The binder covers a largely helical surface, with an adjoining strand and loops, on a heavy-metal-associated domain-containing protein from Thermus. Hydrophobic side chains lie there beside charged ones.

Target sequence: MNRVLIGIRGEPTPEGMERILKALRDLEGTSQVQATGPAQVLVEYDPQVLTVMDLLRTIREQGFLAGML

Starting antibody Fv: VH: QVQLQQSGPGLVKPSQTLSLTCGISGDSISNKRNEWNWLRQSPSRGLEWLGRTYIYDGPINDYAVSMKSRITINPDTSRNQFSLQLNSVTPEDTAVYYCARWRGRPRGREDTGFDVWGRGTLVTVSS VL: QSVLTQPPSASGTPGQRVTISCSGSSSNIGLDPVNWYQQVPGKPPKLLIYYNNKRPSGVSDRFSGSKSGTSASLAISGLQSEDEADYYCEAGDTNNMAEVFGGGTKLTVL

This is the structural model for those sequences.
Amino acid sequence: MNRVLIGIRGEPTPEGMERILKALRDLEGTSQVQATGPAQVLVEYDPQVLTVMDLLRTIREQGFLAGML
Amino acid sequence: QVQLQQSGPGLVKPSQTLSLTCGISGDSISNKRNEWNWLRQSPSRGLEWLGRTYIYDGPINDYAVSMKSRITINPDTSRNQFSLQLNSVTPEDTAVYYCARWRGRPRGREDTGFDVWGRGTLVTVSS
Amino acid sequence: QSVLTQPPSASGTPGQRVTISCSGSSSNIGLDPVNWYQQVPGKPPKLLIYYNNKRPSGVSDRFSGSKSGTSASLAISGLQSEDEADYYCEAGDTNNMAEVFGGGTKLTVL
Repeated sequence: MNRVLIGIRGEPTPEGMERILKALRDLEGTSQVQATGPAQVLVEYDPQVLTVMDLLRTIREQGFLAGML
Repeated sequence: QVQLQQSGPGLVKPSQTLSLTCGISGDSISNKRNEWNWLRQSPSRGLEWLGRTYIYDGPINDYAVSMKSRITINPDTSRNQFSLQLNSVTPEDTAVYYCARWRGRPRGREDTGFDVWGRGTLVTVSS
Repeated sequence: QSVLTQPPSASGTPGQRVTISCSGSSSNIGLDPVNWYQQVPGKPPKLLIYYNNKRPSGVSDRFSGSKSGTSASLAISGLQSEDEADYYCEAGDTNNMAEVFGGGTKLTVL
């Protein structure tokens, strides 16, 4: 398992953050997904199944831009 | 077999808009597993990724940071094609332009990179 | 300047093994898989290796890839005259959700 800290550009509403967390948790290959700040998410994931670009694409699909911190 | 057919003019004057179209056969632009990309290649710059479009819950577009102020990529689901518009061109934009499919699985396990390419279109920006 | 660094040229004789390097950073090759493309003059690039070391259907097992840290390598064994081409590496840019390329390596078969 790898761990990454992802920054969300802008500050999502609490509802926006919940959509992001749910979308990441629903991916095959994530094990822990936590908001660590109003615009930060910590993700544990299996690098044999997912890439960091997959995580960023998932956030993008919820209407947000993101990048590695 | 998936094929990409490019069309558009090969000569554009400075300050005008470069406009190209890429038709898709053998796949659907709405296929959530794939992303549809524009790239270009010149002797001085090599290969450059310009941007992508894909349909998830509506169109999603991402652009290279250097191009973001001038570029638009539009999907056309009814014609199964996607376009490139690059505004305010200069001779620095002279290049062979390619459309390409990025084949990725929705769960990302086996992203395959740019697996299908158009033949390329030489666009010359000159007075 | 290309984001990923490749040697501008490489050469070998038929039957030899040649390697082409690709150097990046922690935000691209360090976190994202590397793909390789072959380009014969006058044609579009062709996917040669994806996800660091996998070959698409129809690509000879003479081509292999590897990745370590922020660097990747393409190896061509049993070099043939048909392998004379330009070779490009590519990876995702996890800072900008973008794709970045190496500057290309011109392979000459002597």

Numbering is sequential along each chain. Binder residues are marked HC (heavy chain) or LC (light chain), and unmarked residues are the target's. All structures and changes in binding are computed, not measured.

At the start, LC L31 lies against V52 and M68, LC T94 against V52 and M53, and LC M97 against L56 and R60. HC E35 forms a salt bridge with R57, and HC D62 with R60. Each step mutates the template, the best design so far.

Q: What follows from HC Y to R at position 54 and Y to F at 56 (CDR-H2), with LC T to S at 94 and N to L at 95 (CDR-L3)?

A: This is a far poorer predicted binder, and the template stays. In the template, HC Y54 grazes R57, R60 and E61, HC Y56 rests on E61, and LC T94 and LC N95 make backbone hydrogen bonds with M68 and R9, respectively. The variant cannot be placed reliably. Arginine near two target arginines may be repelled, but no mutation is tested alone.

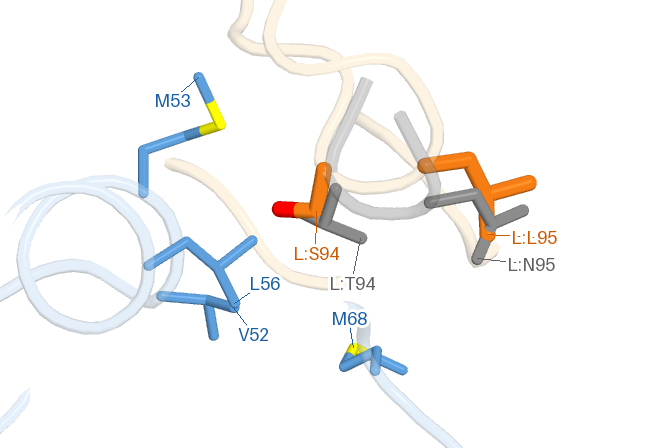
LC T to S at 94 and N to L at 95 near V52, M53 and M68, with old side chains gray, new ones orange and target residues blue. Throughout, dashed lines are the polar contacts of just the one model drawn; only those that persist from model to model count as bonds in the text.

Q: What about HC E to T at position 35 (CDR-H1), with LC T to S at 94?

A: The pair gives a much poorer predicted binder and is dropped. No dependable complex emerges, but threonine cannot keep the salt bridge to R57, and serine lacks a methyl group that may help cover V52 and M53.

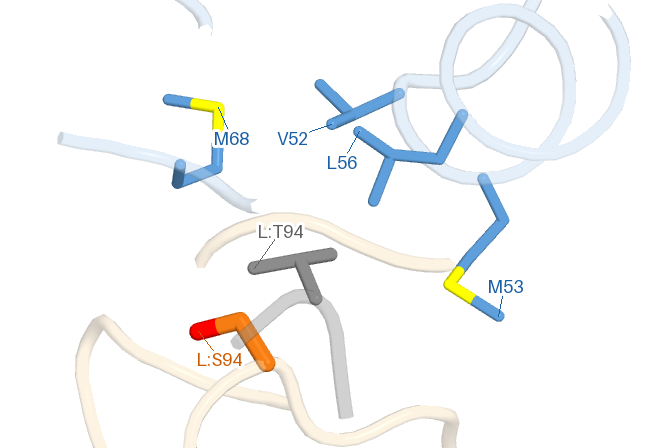
LC T to S at 94, overlaid on the template's pose beside V52, M53 and M68.

Q: How do HC Y to N at position 56 and R to W at 107 (CDR-H3) fare with LC L to F at 31 (CDR-L1) and N to Y at 95?

A: Predicted binding is about the same, so the template stands. HC N56 still meets E61, and LC F31 still covers V52 and M68. LC Y95 adds packing against M68, and HC R109 against Q48, while HC W107 has no lasting contact.

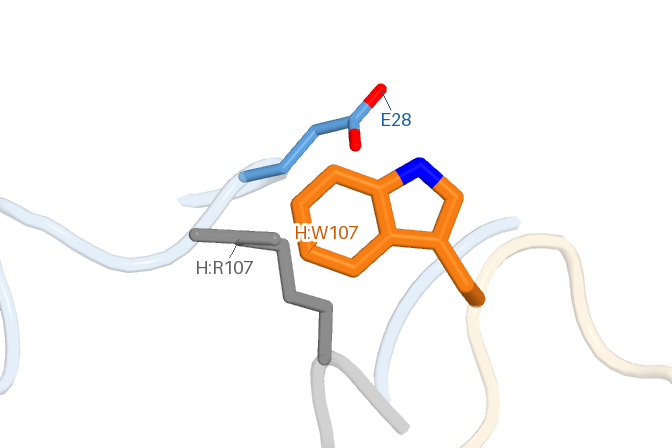
HC R to W at 107 with target E28, the old binder overlaid on the new pose.

Q: What comes of LC T to V at position 94 and M to F at 97, both in CDR-L3?

A: The result is a better predicted binder and becomes the template. LC V94 keeps V52 and M53 and trades its backbone hydrogen bond with M68 for packing. LC F97 reaches M53 and R57 as well as L56 and R60. The wider nonpolar coverage may outweigh the contacts lost between LC L31 and V52, LC Y51 and T51, and LC N95 and R9.

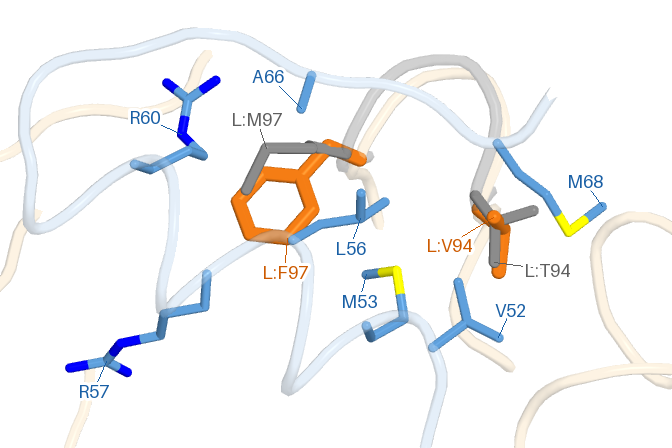
LC T to V at 94 and M to F at 97 among V52, M53, L56, R57, R60 and M68.

Q: What does LC L to Y at position 31 do?

A: It makes a better predicted binder and is carried forward. Leucine here reaches only M68, whereas tyrosine spans V52 and M68. The backbone hydrogen bonds from LC V94 to M68 and LC N95 to R9 return, and LC F97 gains L65, though HC E35 stops packing against R57. The ring may help seat the neighbouring CDR-L3.

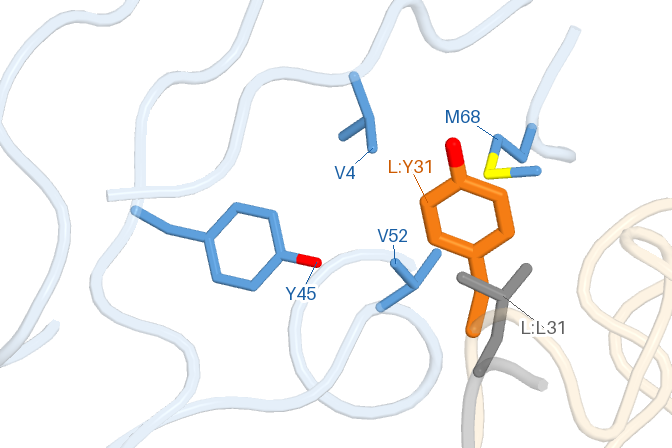
LC L to Y at 31 with V4, Y45, V52 and M68.

Q: What about HC Y to V at position 54 and W to Y at 102 (CDR-H3), with LC G to Y at 92 and N to Y at 96 (CDR-L3)?

A: A far poorer predicted binder results, and none is kept. In the template, HC Y54, LC G92 and LC N96 only brush R60, M53 and R9, respectively, and HC W102 has no stable contact. The variant's placement is uncertain, so contacts do not explain the loss.

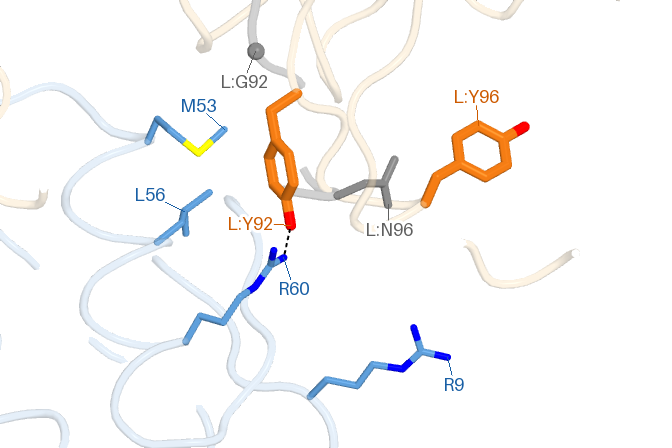
LC G to Y at 92 and N to Y at 96 near R9, M53, L56 and R60.

Q: What happens with HC G to Y at position 104 and D to Y at 111, both in CDR-H3?

A: The variant is a much poorer predicted binder and is set aside. Neither original residue holds the target steadily. HC Y111 does not either, while HC Y104 lies against R9, A66 and G67 in a different binding arrangement. The mutations may reshape the loop.

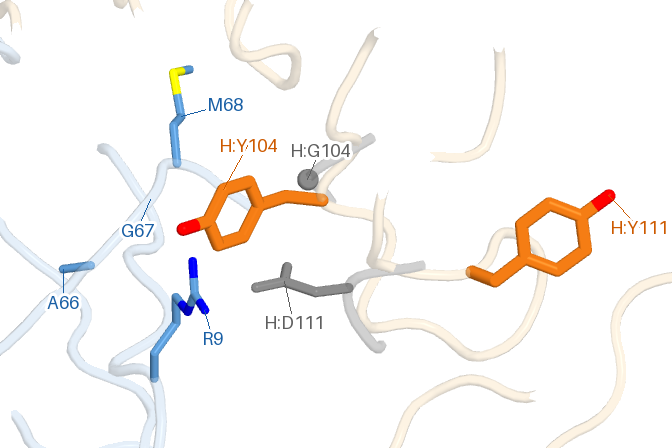
HC G to Y at 104 and D to Y at 111 with R9, A66 and G67, the old binder overlaid on the new pose.

Q: How does LC E to Y at position 99, in CDR-L3, fare?

A: It is a comparable predicted binder, leaving the template unchanged. Glutamate hardly reaches M53 and tyrosine settles against it, but that added contact alone brings no clear benefit.

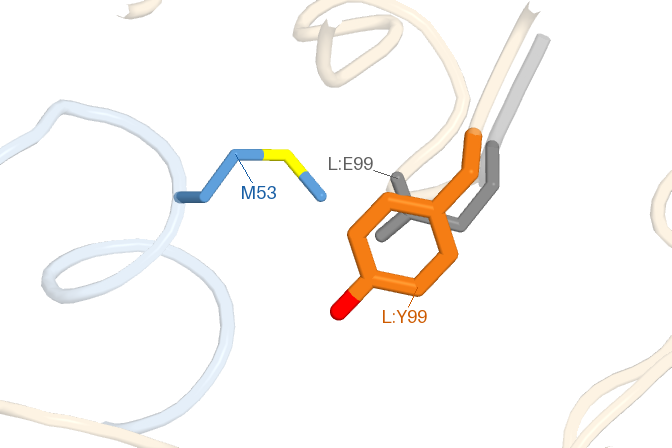
LC E to Y at 99 beside M53.

Q: What follows from HC R to Y at position 107 and R to P at 109 (CDR-H3), with LC D to E at 32 (CDR-L1) and V to I at 94?

A: They yield a far poorer predicted binder and are discarded. Of the original residues, only LC V94 is firmly engaged, with V52, M53 and M68. Isoleucine might crowd that spot, or proline might distort CDR-H3, but there is no trustworthy model of the complex to check.

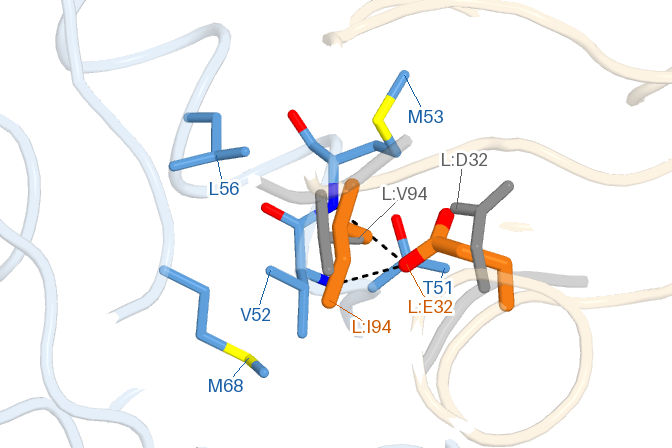
LC V to I at 94 and D to E at 32 near T51, V52, M53 and M68.

Q: What comes of LC V to D at position 94 and E to L at 99?

A: Predicted binding holds about level, and the template remains. LC D94 loses M53 but retains V52, M68 and the backbone hydrogen bond, while LC L99 still only skims M53. New contacts, including a hydrogen bond from LC D32 to the M53 backbone, may compensate.

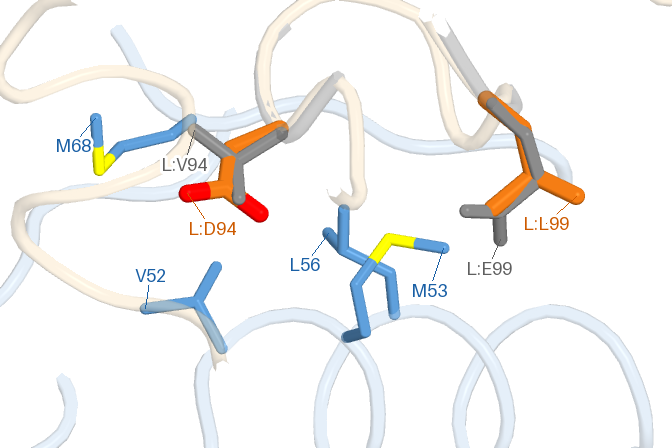
LC V to D at 94 and E to L at 99 with V52, M53 and M68.

Q: What about HC R to L at position 52 and Y to L at 54 (CDR-H2), with HC R to K at 105 and G to L at 108 (CDR-H3)?

A: This much poorer predicted binder is not kept. In the template, HC G108 makes a backbone hydrogen bond to D54, and the other three touch little or nothing. The variant finds no convincing placement. Leucine may disfavor a backbone shape that glycine allows.

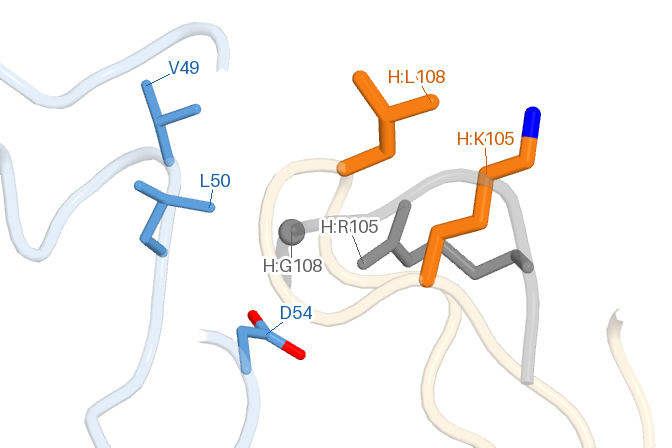
HC R to K at 105 and G to L at 108, overlaid on the template's pose near V49, L50 and D54.

Q: How does HC R to T at position 109 fare with LC Y to V at 31, N to V at 95 and F to E at 97?

A: The combination is a far poorer predicted binder, so the template stays. Its new contacts cannot be modelled reliably. It removes both the ring over V52 and M68 and the ring over M53, L56 and L65, where burying glutamate's charge is probably costly.

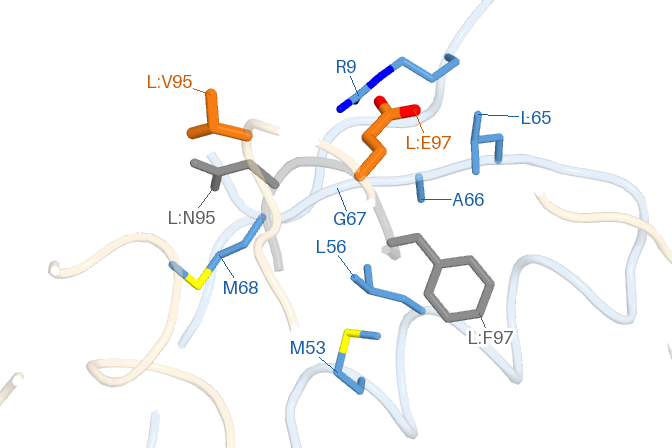
LC F to E at 97 and N to V at 95, overlaid on the template's pose near R9, M53, L56 and L65.

Q: What happens with HC R to L at position 107 and LC Y to L at 31?

A: Together they make a much poorer predicted binder and are dropped. HC L107 meets L27 instead of grazing V49, L50 and D54. LC L31 loses V52, LC V94 loses its hydrogen bond with M68, and HC I60 and HC N61 release R60. Undoing the earlier tyrosine gain probably contributes.

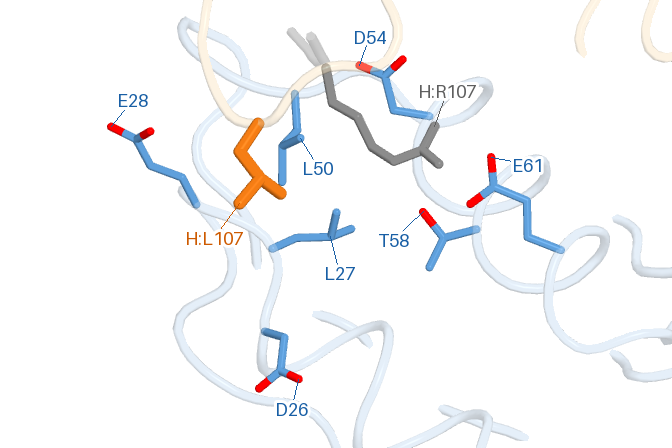
HC R to L at 107 with L27, E28, L50 and D54.

Q: What follows from HC R to G at position 109, with LC Y to N at 31, F to V at 97 and A to D at 98 (CDR-L3)?

A: The outcome is a far poorer predicted binder, and the template stands. LC N31 loses M68, and LC V97 keeps M53 and L56 but gives up R57, R60 and L65. The other two positions have little contact to lose, so the smaller side chains at LC 31 and LC 97 are plausible causes.

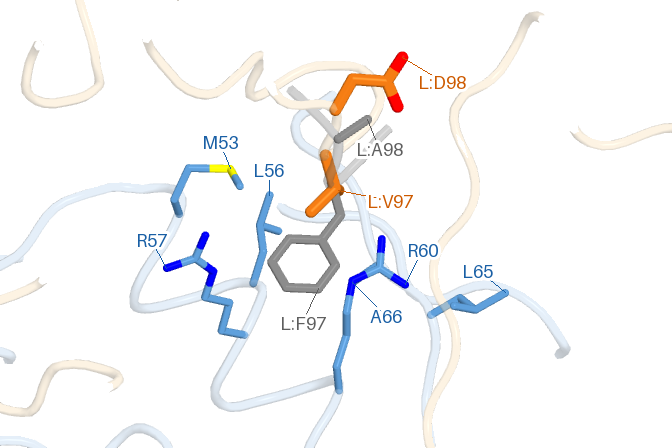
LC F to V at 97 and A to D at 98 among M53, L56, R57, R60 and L65.

Q: What comes of HC K to R at position 32 (CDR-H1) and G to Y at 104, with LC N to R at 95 and E to W at 99?

A: This is a better predicted binder and becomes the template. Both HC positions gain steady contacts: HC R32 makes a backbone hydrogen bond to R57, while HC Y104 lies against D54 and R57 and hydrogen-bonds to the D54 backbone. LC R95 exchanges the bond to R9 for bonds to the M68 and L69 backbone, a natural partner for arginine's hydrogen-bond donors. LC W99 covers M53, which glutamate only brushes, and LC F97 loses L65. No single mutation can be credited.

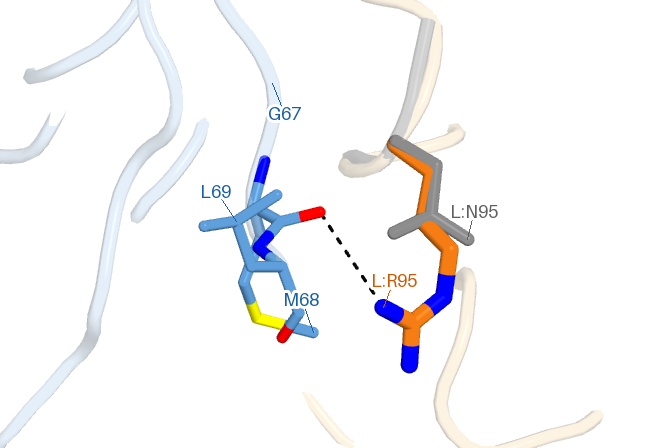
LC N to R at 95 beside G67, M68 and L69.

The best design overall, a far better predicted binder than the start, carries HC R32, HC Y104, LC Y31, LC V94, LC R95, LC F97 and LC W99.

Its sequence: VH: QVQLQQSGPGLVKPSQTLSLTCGISGDSISNRRNEWNWLRQSPSRGLEWLGRTYIYDGPINDYAVSMKSRITINPDTSRNQFSLQLNSVTPEDTAVYYCARWRYRPRGREDTGFDVWGRGTLVTVSS VL: QSVLTQPPSASGTPGQRVTISCSGSSSNIGYDPVNWYQQVPGKPPKLLIYYNNKRPSGVSDRFSGSKSGTSASLAISGLQSEDEADYYCEAGDVRNFAWVFGGGTKLTVL

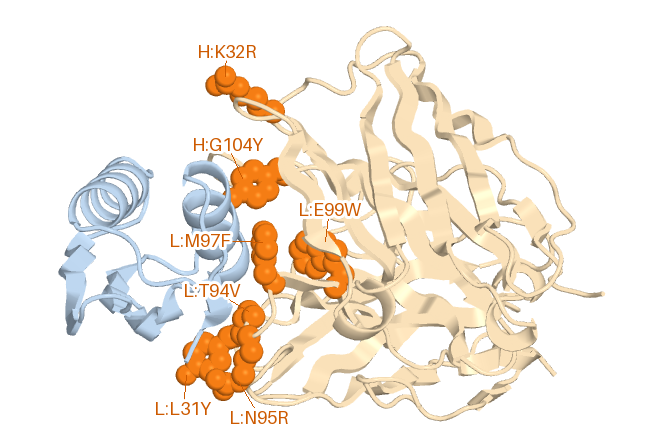
The whole final complex, with the target pale blue, the binder pale orange and side chains that differ from the start as orange spheres.

The predictions favor aromatic cover for this target's hydrophobic surface: tyrosine at LC 31 over V52 and M68, the only gain shown in isolation, and phenylalanine at LC 97 across M53, L56, R57 and R60. LC 94 suits valine with a backbone hydrogen bond to M68, although aspartate is tolerated in one pairing.

Around this core, the favored design holds R60 with HC I60, HC N61 and the acidic HC D62, and meets E61 with HC Y56. Arginines at HC 32 and LC 95 and aromatics at HC 104 and LC 99 help as a group. The predictions argue against small side chains at LC 31 and LC 97, serine at LC 94 and replacing HC Y54, though each warning rests on combined mutations.